Side-chain edits in a minibinder against a Streptomyces peptidase inhibitor

The starting design was a helical minibinder of 90 residues that lay across strands and loops of its target, a Streptomyces protein of peptidase inhibitor family I36.

Starting binder: MDPKFKKQLAEAIEEGRARLKAGGPEKAATDLFIDINGALNKYAPPGPSPEAAATLRQMRQAAVESLEELAKEFPGAALELLDLMIRQIQ

Target: MKLNLKTAVAGAAIAATAVLAASGTAAADYNACQAGKVCLFDGHDGTGDVLQLDGVDNPNVGQAWNDRAGSLWNRTDKNVCVWTDANYRGLNWIIEPGQKQELLFLYDNAVTSIEVHYGYGCGG

In silico complex, binder last:
């Protein structure tokens, strides 16, 4: 069971801090994603470890993050397309600017490549 | 919204219904989603625009509505998989 270290730094005052950590506040984890980034989280609802990517095409998210993400936050001003295979192959899904996206069903622990576009359309 | 998309969506739903009735709900749901996602990609409006984004949202909403109606016909694992598709698309 992982303790959220970011909330533990908040201080000694409190059972309220422990309750906050025990309640698993998903919104705090999404906030780890820096503005302008595309962030992959290995948990759902923006929880767990985070990989922060620049808002550019990524043909392979890397061995450590391949088939691992459970949610995504697109903090860019561009459309993001996730893909289930490397090099923009397999199944795709478009995530609009600013959108927090659960990766469910065929996308759960499946994303391998990411496109970032001003235009609308994956691989197109 | 392109009427060819509506037709292809309806065809995917009818084939998905038949596959779900035949059993094997994981493969049936996978094939259904692939067919729906294929239709979405084929008829997604070209170019960067708010109009294109609004059209894709309409297309996704039509898929969700069709899946919600289909889900009323199935219990158990099939229902759970259809609900996951709906949540992904929403």
């Amino acid at each position: 069971m992982k303790l959220n270290l970011k909330t533990a730094v908040a201080g000694a005052a409190i059972a309220a801090t422990a309750v906050l950590a025990a309640s698993g506040t998903a919104a705090a984890d999404y906030n780890a994603c820096q503005a302008g980034k595309v962030c992959l989280f290995d948990g759902h609802d923006g929880t767990g470890d985070v990989l922060q990517l620049d808002g550019v095409d990524n043909p392979n998210v890397g061995q450590a993050w391949n088939d691992r993400a459970g949610s995504l936050w697109n903090r860019t001003d561009k459309n993001v397309c996730v893909w289930t295979d490397a090099n923009y192959r397999g199944l795709n899904w478009i995530i609009e600017p600013g959108q927090k996206q659960e990766l469910l069903f065929l996308y759960d622990n499946a994303v391998t490549s990411i496109e970032v576009h001003y235009g609308y359309g994956c691989g197109g | 919204m392109d009427p060819k998309f509506k037709k292809q969506l309806a065809e995917a739903i009818e084939e998905g219904r038949a596959r779900l009735k035949a059993g094997g709900p994981e493969k049936a749901a996978t094939d259904l989603f692939i067919d729906i996602n294929g239709a979405l990609n084929k008829y997604a409006p070209p170019g960067p625009s708010p109009e294109a984004a609004a059209t894709l949202r309409q297309m996704r909403q039509a898929a969700v509505e069709s899946l919600e109606e289909l889900a009323k016909e199935f219990p158990g694992a099939a229902l759970e998989l259809l609900d996951l598709m709906i949540r992904q698309i929403q």

Binder helices 2 and 4 met the target's Trp93 and its largely hydrophobic stretch from Leu104 to Tyr107, while helix 3 and the preceding loop reached the target's Glu96, Tyr118 and Tyr120. All structures and binding changes described here were computed, not observed. Each candidate was made from, and compared with, the best design so far, termed the incumbent.

In the L40Y/M85E candidate, the predicted interaction was greatly weakened, and no reliable pose emerged. Leu40 had rested on the target's Trp93, and Met85 on its Phe105. A bulkier ring or a charge beside these aromatic residues could each have been disruptive.

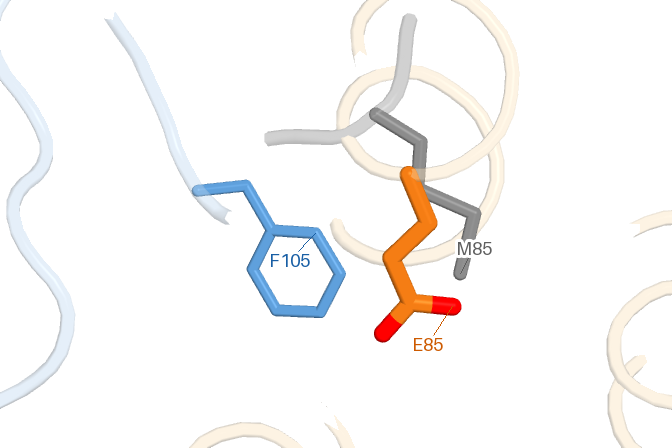
M85E is shown with the target's Phe105, with the old side chain gray, the new one orange and target residues blue. Here and below, any dashes link polar atoms that lie close in one sampled model; the description keeps to bonds found in a majority of the models.

Given L84M/R87W, the candidate was expected to fall short of the incumbent. Trp87 lay against the target's Leu104 as arginine had, but Met84 lost leucine's marginal contact with the target's Leu104 and Phe105. The binder's Leu81 also left Phe105, suggesting looser packing along helix 4.

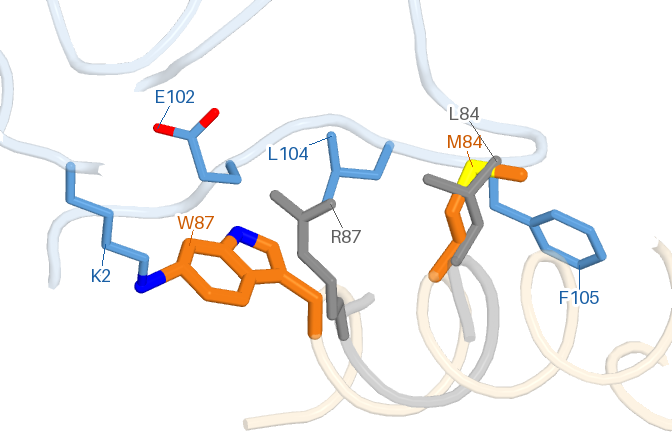
L84M/R87W is shown with the target's Lys2, Glu102, Leu104 and Phe105.

Predicted binding for R87I/I89L was far weaker than the incumbent's. Positions 87 and 89 kept their target partners, Leu104 and Trp93, but the binder's Ala29 left the target's Phe105 and its Leu56 left Tyr120. The altered branching may have shifted the whole binder.

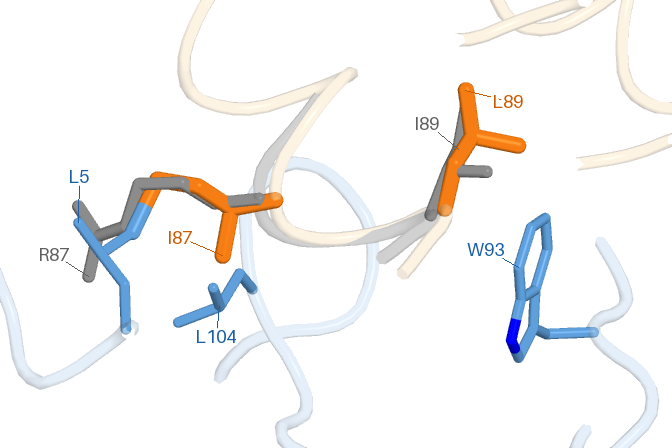
R87I/I89L is shown with the target's Leu5, Trp93 and Leu104, the old binder overlaid on the new pose.

The F33A/Q88N change appeared to hurt computed binding. Phe33 had spanned the target's Trp93, Phe105, Leu106 and Tyr107, whereas alanine reached only Phe105. Asn88 kept glutamine's contacts and added a backbone hydrogen bond to the target's Gln101, so the missing ring was the likelier cause.

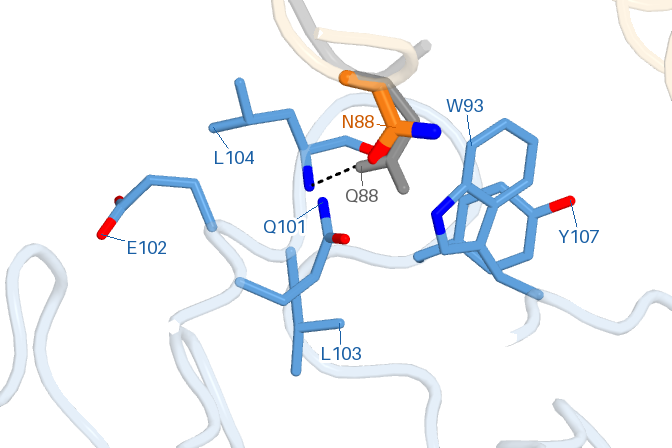
Q88N is shown with the target's Trp93, Gln101 to Leu104, and Tyr107.

In the L84V/R87Y candidate, the modelled interaction was weakened. Val84 settled against the target's Phe105, and Tyr87 maintained contact with its Leu104. Farther away, the binder's Pro48 gained the target's Pro97 while its Leu56 lost Tyr120. The local contacts did not explain the decline.

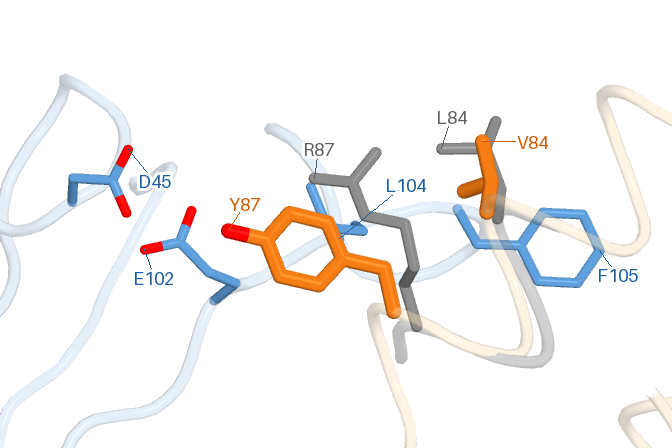
L84V/R87Y is shown with the target's Asp45, Glu102, Leu104 and Phe105.

With P48R/Q88N, the candidate was expected to fall far below the incumbent, and its placement was uncertain. Pro48 had leaned on the target's Tyr118, and Gln88 had hydrogen-bonded to its Leu104 backbone. Since Asn88 had been accommodated earlier, the long, charged arginine was the more plausible culprit.

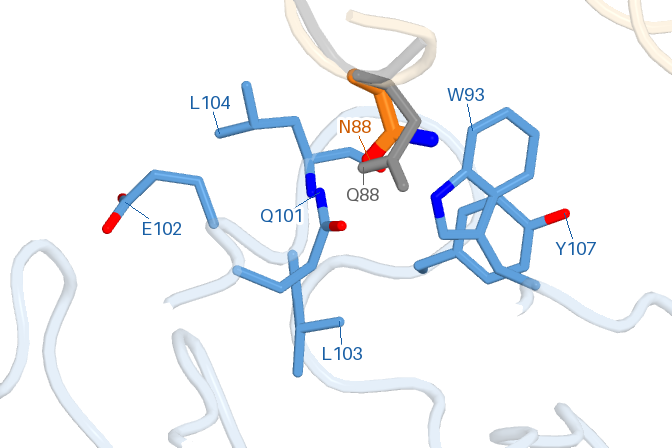
Q88N is overlaid on the earlier pose with the target's Trp93, Gln101 to Leu104, and Tyr107.

Computed binding for T30L/R60L was much weaker, with no dependable pose. Thr30 had touched the target's Leu106, while Arg60 had lain on its Trp93 and hydrogen-bonded to its Ile94 backbone. A leucine side chain cannot supply that bond, which may have contributed.

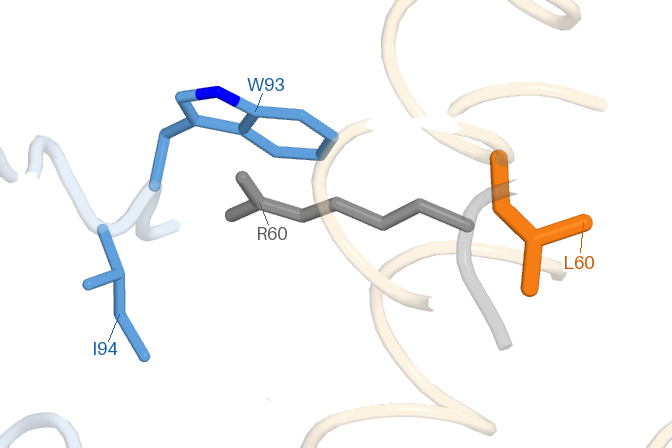
R60L is overlaid on the earlier pose with the target's Trp93 and Ile94.

The single edit L84W was predicted to hurt badly, leaving no credible pose. Leu84 had only grazed the target's Leu104 and Phe105, yet this position apparently had no room for an indole ring.

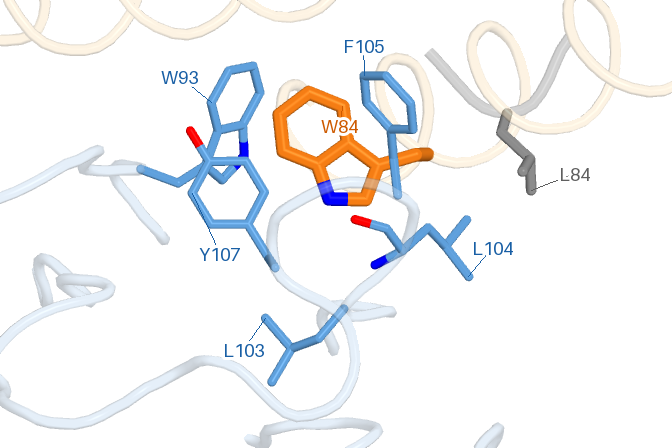
L84W is overlaid on the earlier pose with the target's Trp93, Leu103 to Phe105, and Tyr107.

In the Q88H candidate, the predicted interaction was strengthened, and it became the incumbent. Histidine preserved glutamine's hydrogen bond to the target's Leu104 backbone and its contact with Tyr107. It added packing against the target's Trp93, Leu103 and Leu104, a hydrogen bond to the Glu102 backbone, and a bond from its own backbone to Gln101. A flat, polar ring probably suited a site where hydrophobic side chains adjoin exposed backbone.

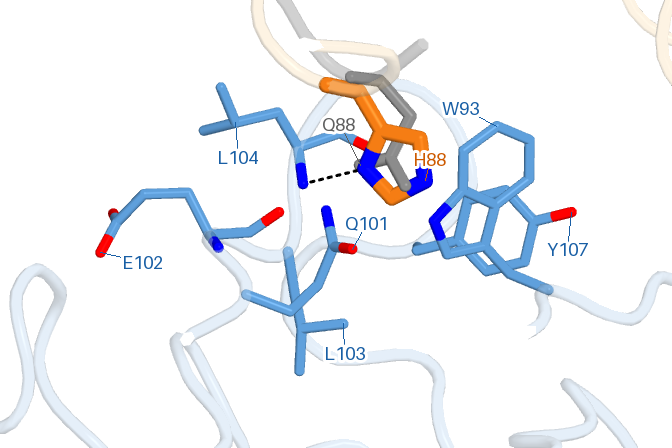
Q88H is shown with the target's Trp93, Gln101 to Leu104, and Tyr107.

Given I34K/G47D, the candidate was expected to surpass the incumbent, and both edits were carried forward. Lys34 packed on the target's Leu91, presumably through its long aliphatic stem, where isoleucine had by then made little contact. Asp47 gave up glycine's backbone hydrogen bond to the target's Gly119 and only brushed Gly119 and Tyr120, while the binder's Ala53 regained Tyr120. Neither edit could be credited alone.

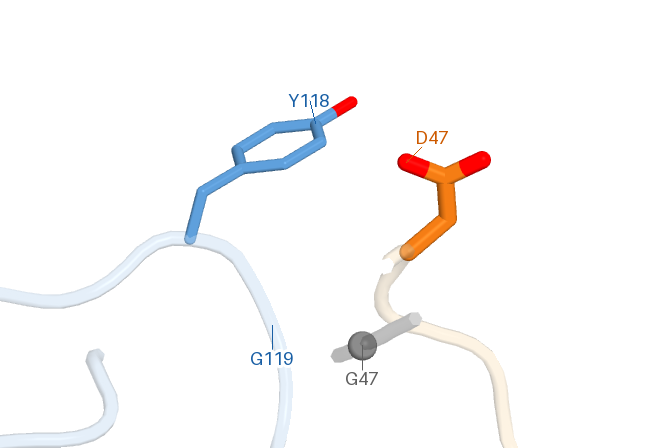
G47D is shown with the target's Tyr118 and Gly119, the old binder overlaid on the new pose.

Predicted binding for F33V/D83W was far below the incumbent's, and no trustworthy pose was found. Asp83 had no stable partner on the target. Valine was probably too short to replace Phe33 among the target's Trp93, Phe105, Leu106 and Tyr107, although the added tryptophan may also have interfered.

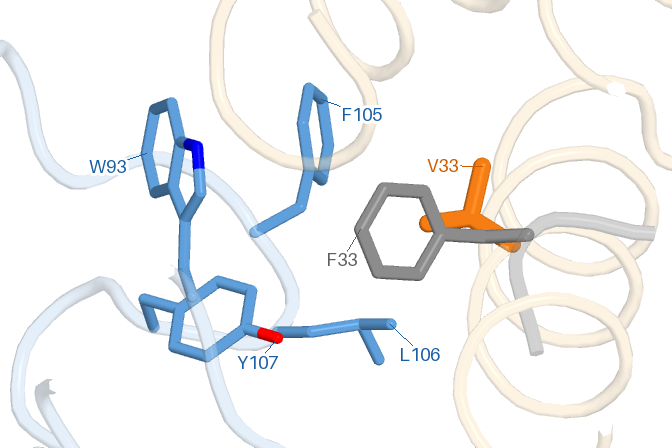
F33V is shown with the target's Trp93, Phe105, Leu106 and Tyr107.

The F33I/H88I change seemed to hurt severely in the model, leaving the pose unresolved. It removed both binder rings that contacted the target's Trp93 and Tyr107. Isoleucine offers neither a flat face nor histidine's side-chain hydrogen bonding, so greater aliphatic character was apparently no substitute.

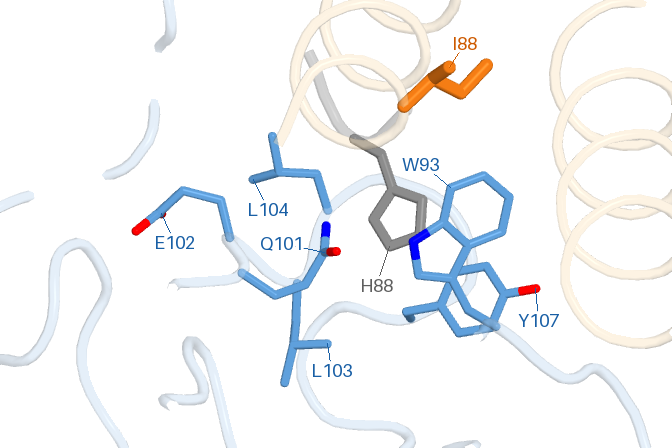
H88I is overlaid on the earlier pose with the target's Trp93, Gln101 to Leu104, and Tyr107.

In the E80R/L84F candidate, the computed interaction was greatly weakened. Position 80 made no lasting target contact before or after, and Phe84 packed on the target's Phe105 as leucine now did. However, the binder's Lys34 lost the target's Leu91, and its Asn37 lost packing on Trp93. The larger ring may have pushed helix 2 away.

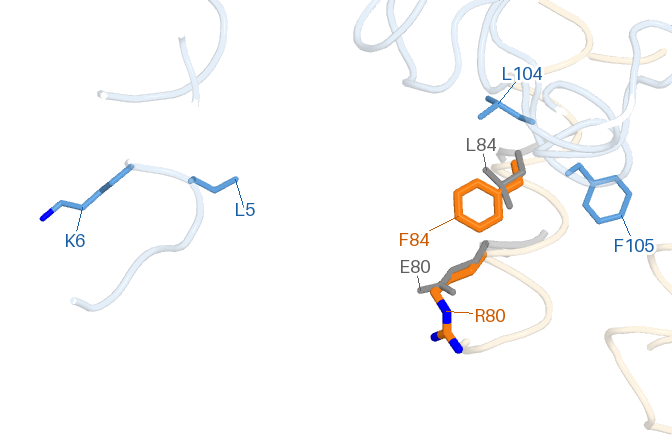
E80R/L84F is shown with the target's Leu5, Lys6, Leu104 and Phe105.

With N41T/R57F, the candidate was expected to fall short of the incumbent. Thr41 scarcely reached the target's Asn92, to which asparagine had hydrogen-bonded, and Phe57 found no partner in place of arginine's salt bridge with the target's Glu96. Either polar loss could have accounted for the result.

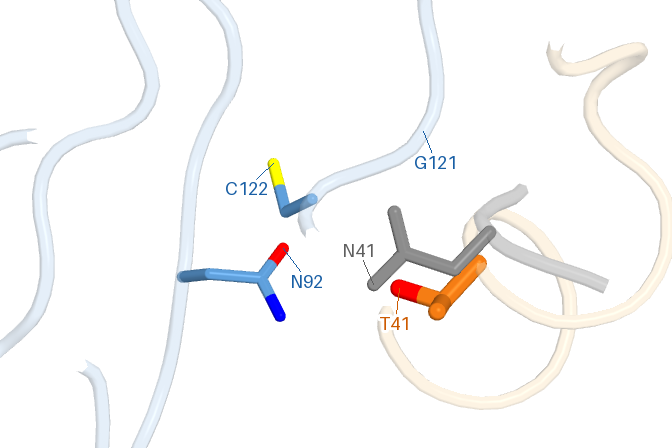
N41T is shown with the target's Asn92, Gly121 and Cys122.

Modelled binding for M85D/R87T was much weaker, and the binder could not be placed reliably. Arg87 had only skimmed the target's Leu5 and Leu104, whereas Met85 had packed on its Phe105. As with glutamate earlier, a carboxylate probably suited that ring poorly, though neither acid was tested alone.

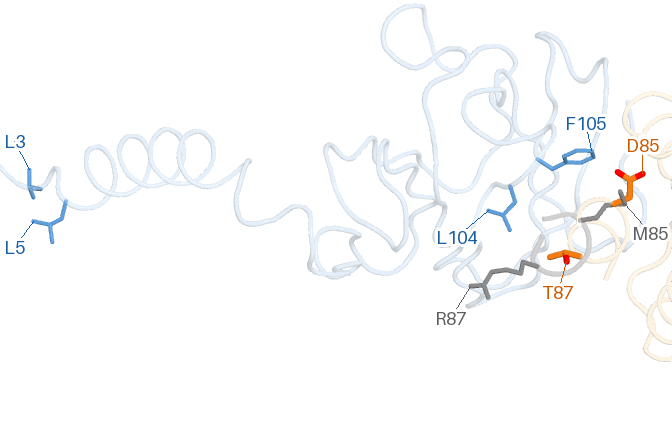
M85D/R87T is shown with the target's Leu3, Leu5, Leu104 and Phe105.

The T30K/P48N change was predicted to help, and this candidate became the incumbent. Lys30 maintained threonine's contact with the target's Leu106. Asn48 retained proline's packing on the target's Tyr118 and added hydrogen bonds to its Asn79 and Gly119 backbone. A compact amide may have fitted where arginine had not, although the lysine could have shared in the gain.

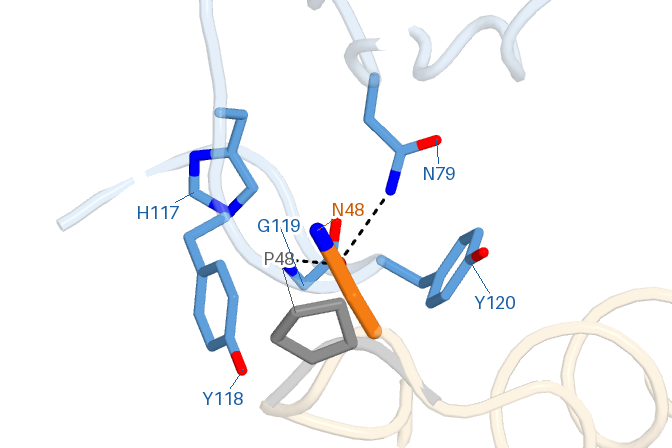
P48N is shown with the target's Asn79 and His117 to Tyr120.

In the A52M/L84N candidate, the predicted interaction was weakened. Asn84 still touched the target's Phe105, but Met52 lost alanine's contact with its Tyr120. The binder's Pro45 lost a backbone hydrogen bond to that tyrosine, and Asn48 exchanged its bonds to the target's Asn79 and Gly119 for one to the Tyr118 backbone. Methionine may have crowded this loop.

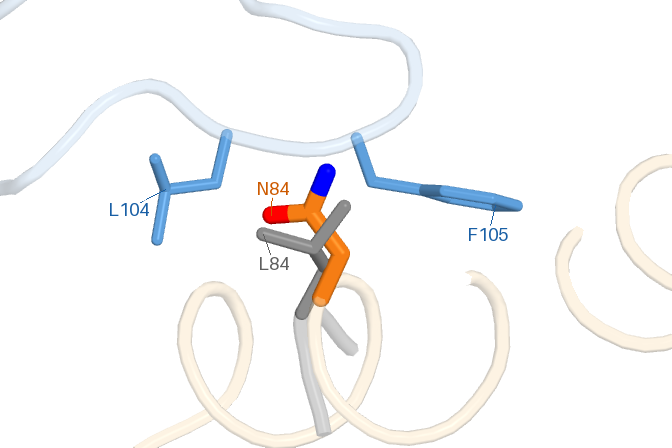
L84N is shown with the target's Leu104 and Phe105.

The best design overall therefore carried T30K/I34K/G47D/P48N/Q88H. It was predicted to bind far better than the starting design, with a confidently modelled interface.

Final binder: MDPKFKKQLAEAIEEGRARLKAGGPEKAAKDLFKDINGALNKYAPPDNSPEAAATLRQMRQAAVESLEELAKEFPGAALELLDLMIRHIQ

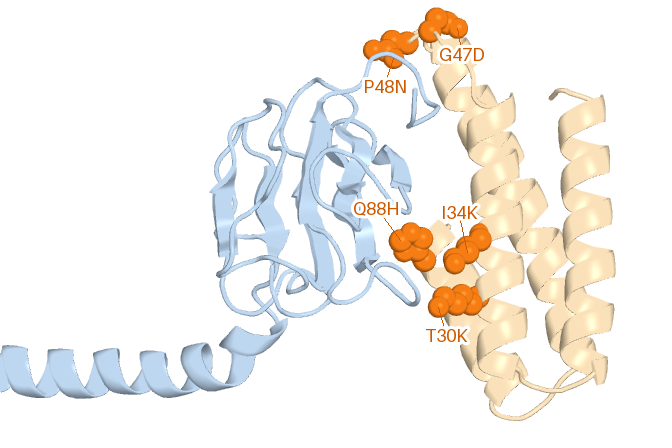
The final complex is shown with the target pale blue, the binder pale orange and the side chains that differ from the start as orange spheres.

The predictions favored a binder that covered the target's Trp93 and Leu104 to Tyr107 with an aromatic ring at position 33, a hydrogen-bonding histidine at 88, and aliphatic side chains such as Leu40, Leu84, Met85 and Ile89. Around this core they favored lysines at 30 and 34 against the target's Leu106 and Leu91, a small residue at 52 beside its Tyr120, and asparagine at 48, in the loop that also carried Asp47. They also favored keeping the binder's Asn41, Arg57 and Arg60, paired respectively with the target's Asn92, Glu96 and Ile94 backbone.

The predictions disfavored large rings at 84, acids at 85, smaller side chains at 33, arginine at 48, the replacements tried for Arg87, and the exchange of polar partners for hydrophobic ones at 57, 60 and 88. Because most edits came in pairs, only the preferences for histidine over glutamine at 88 and against tryptophan at 84 rested on isolated changes.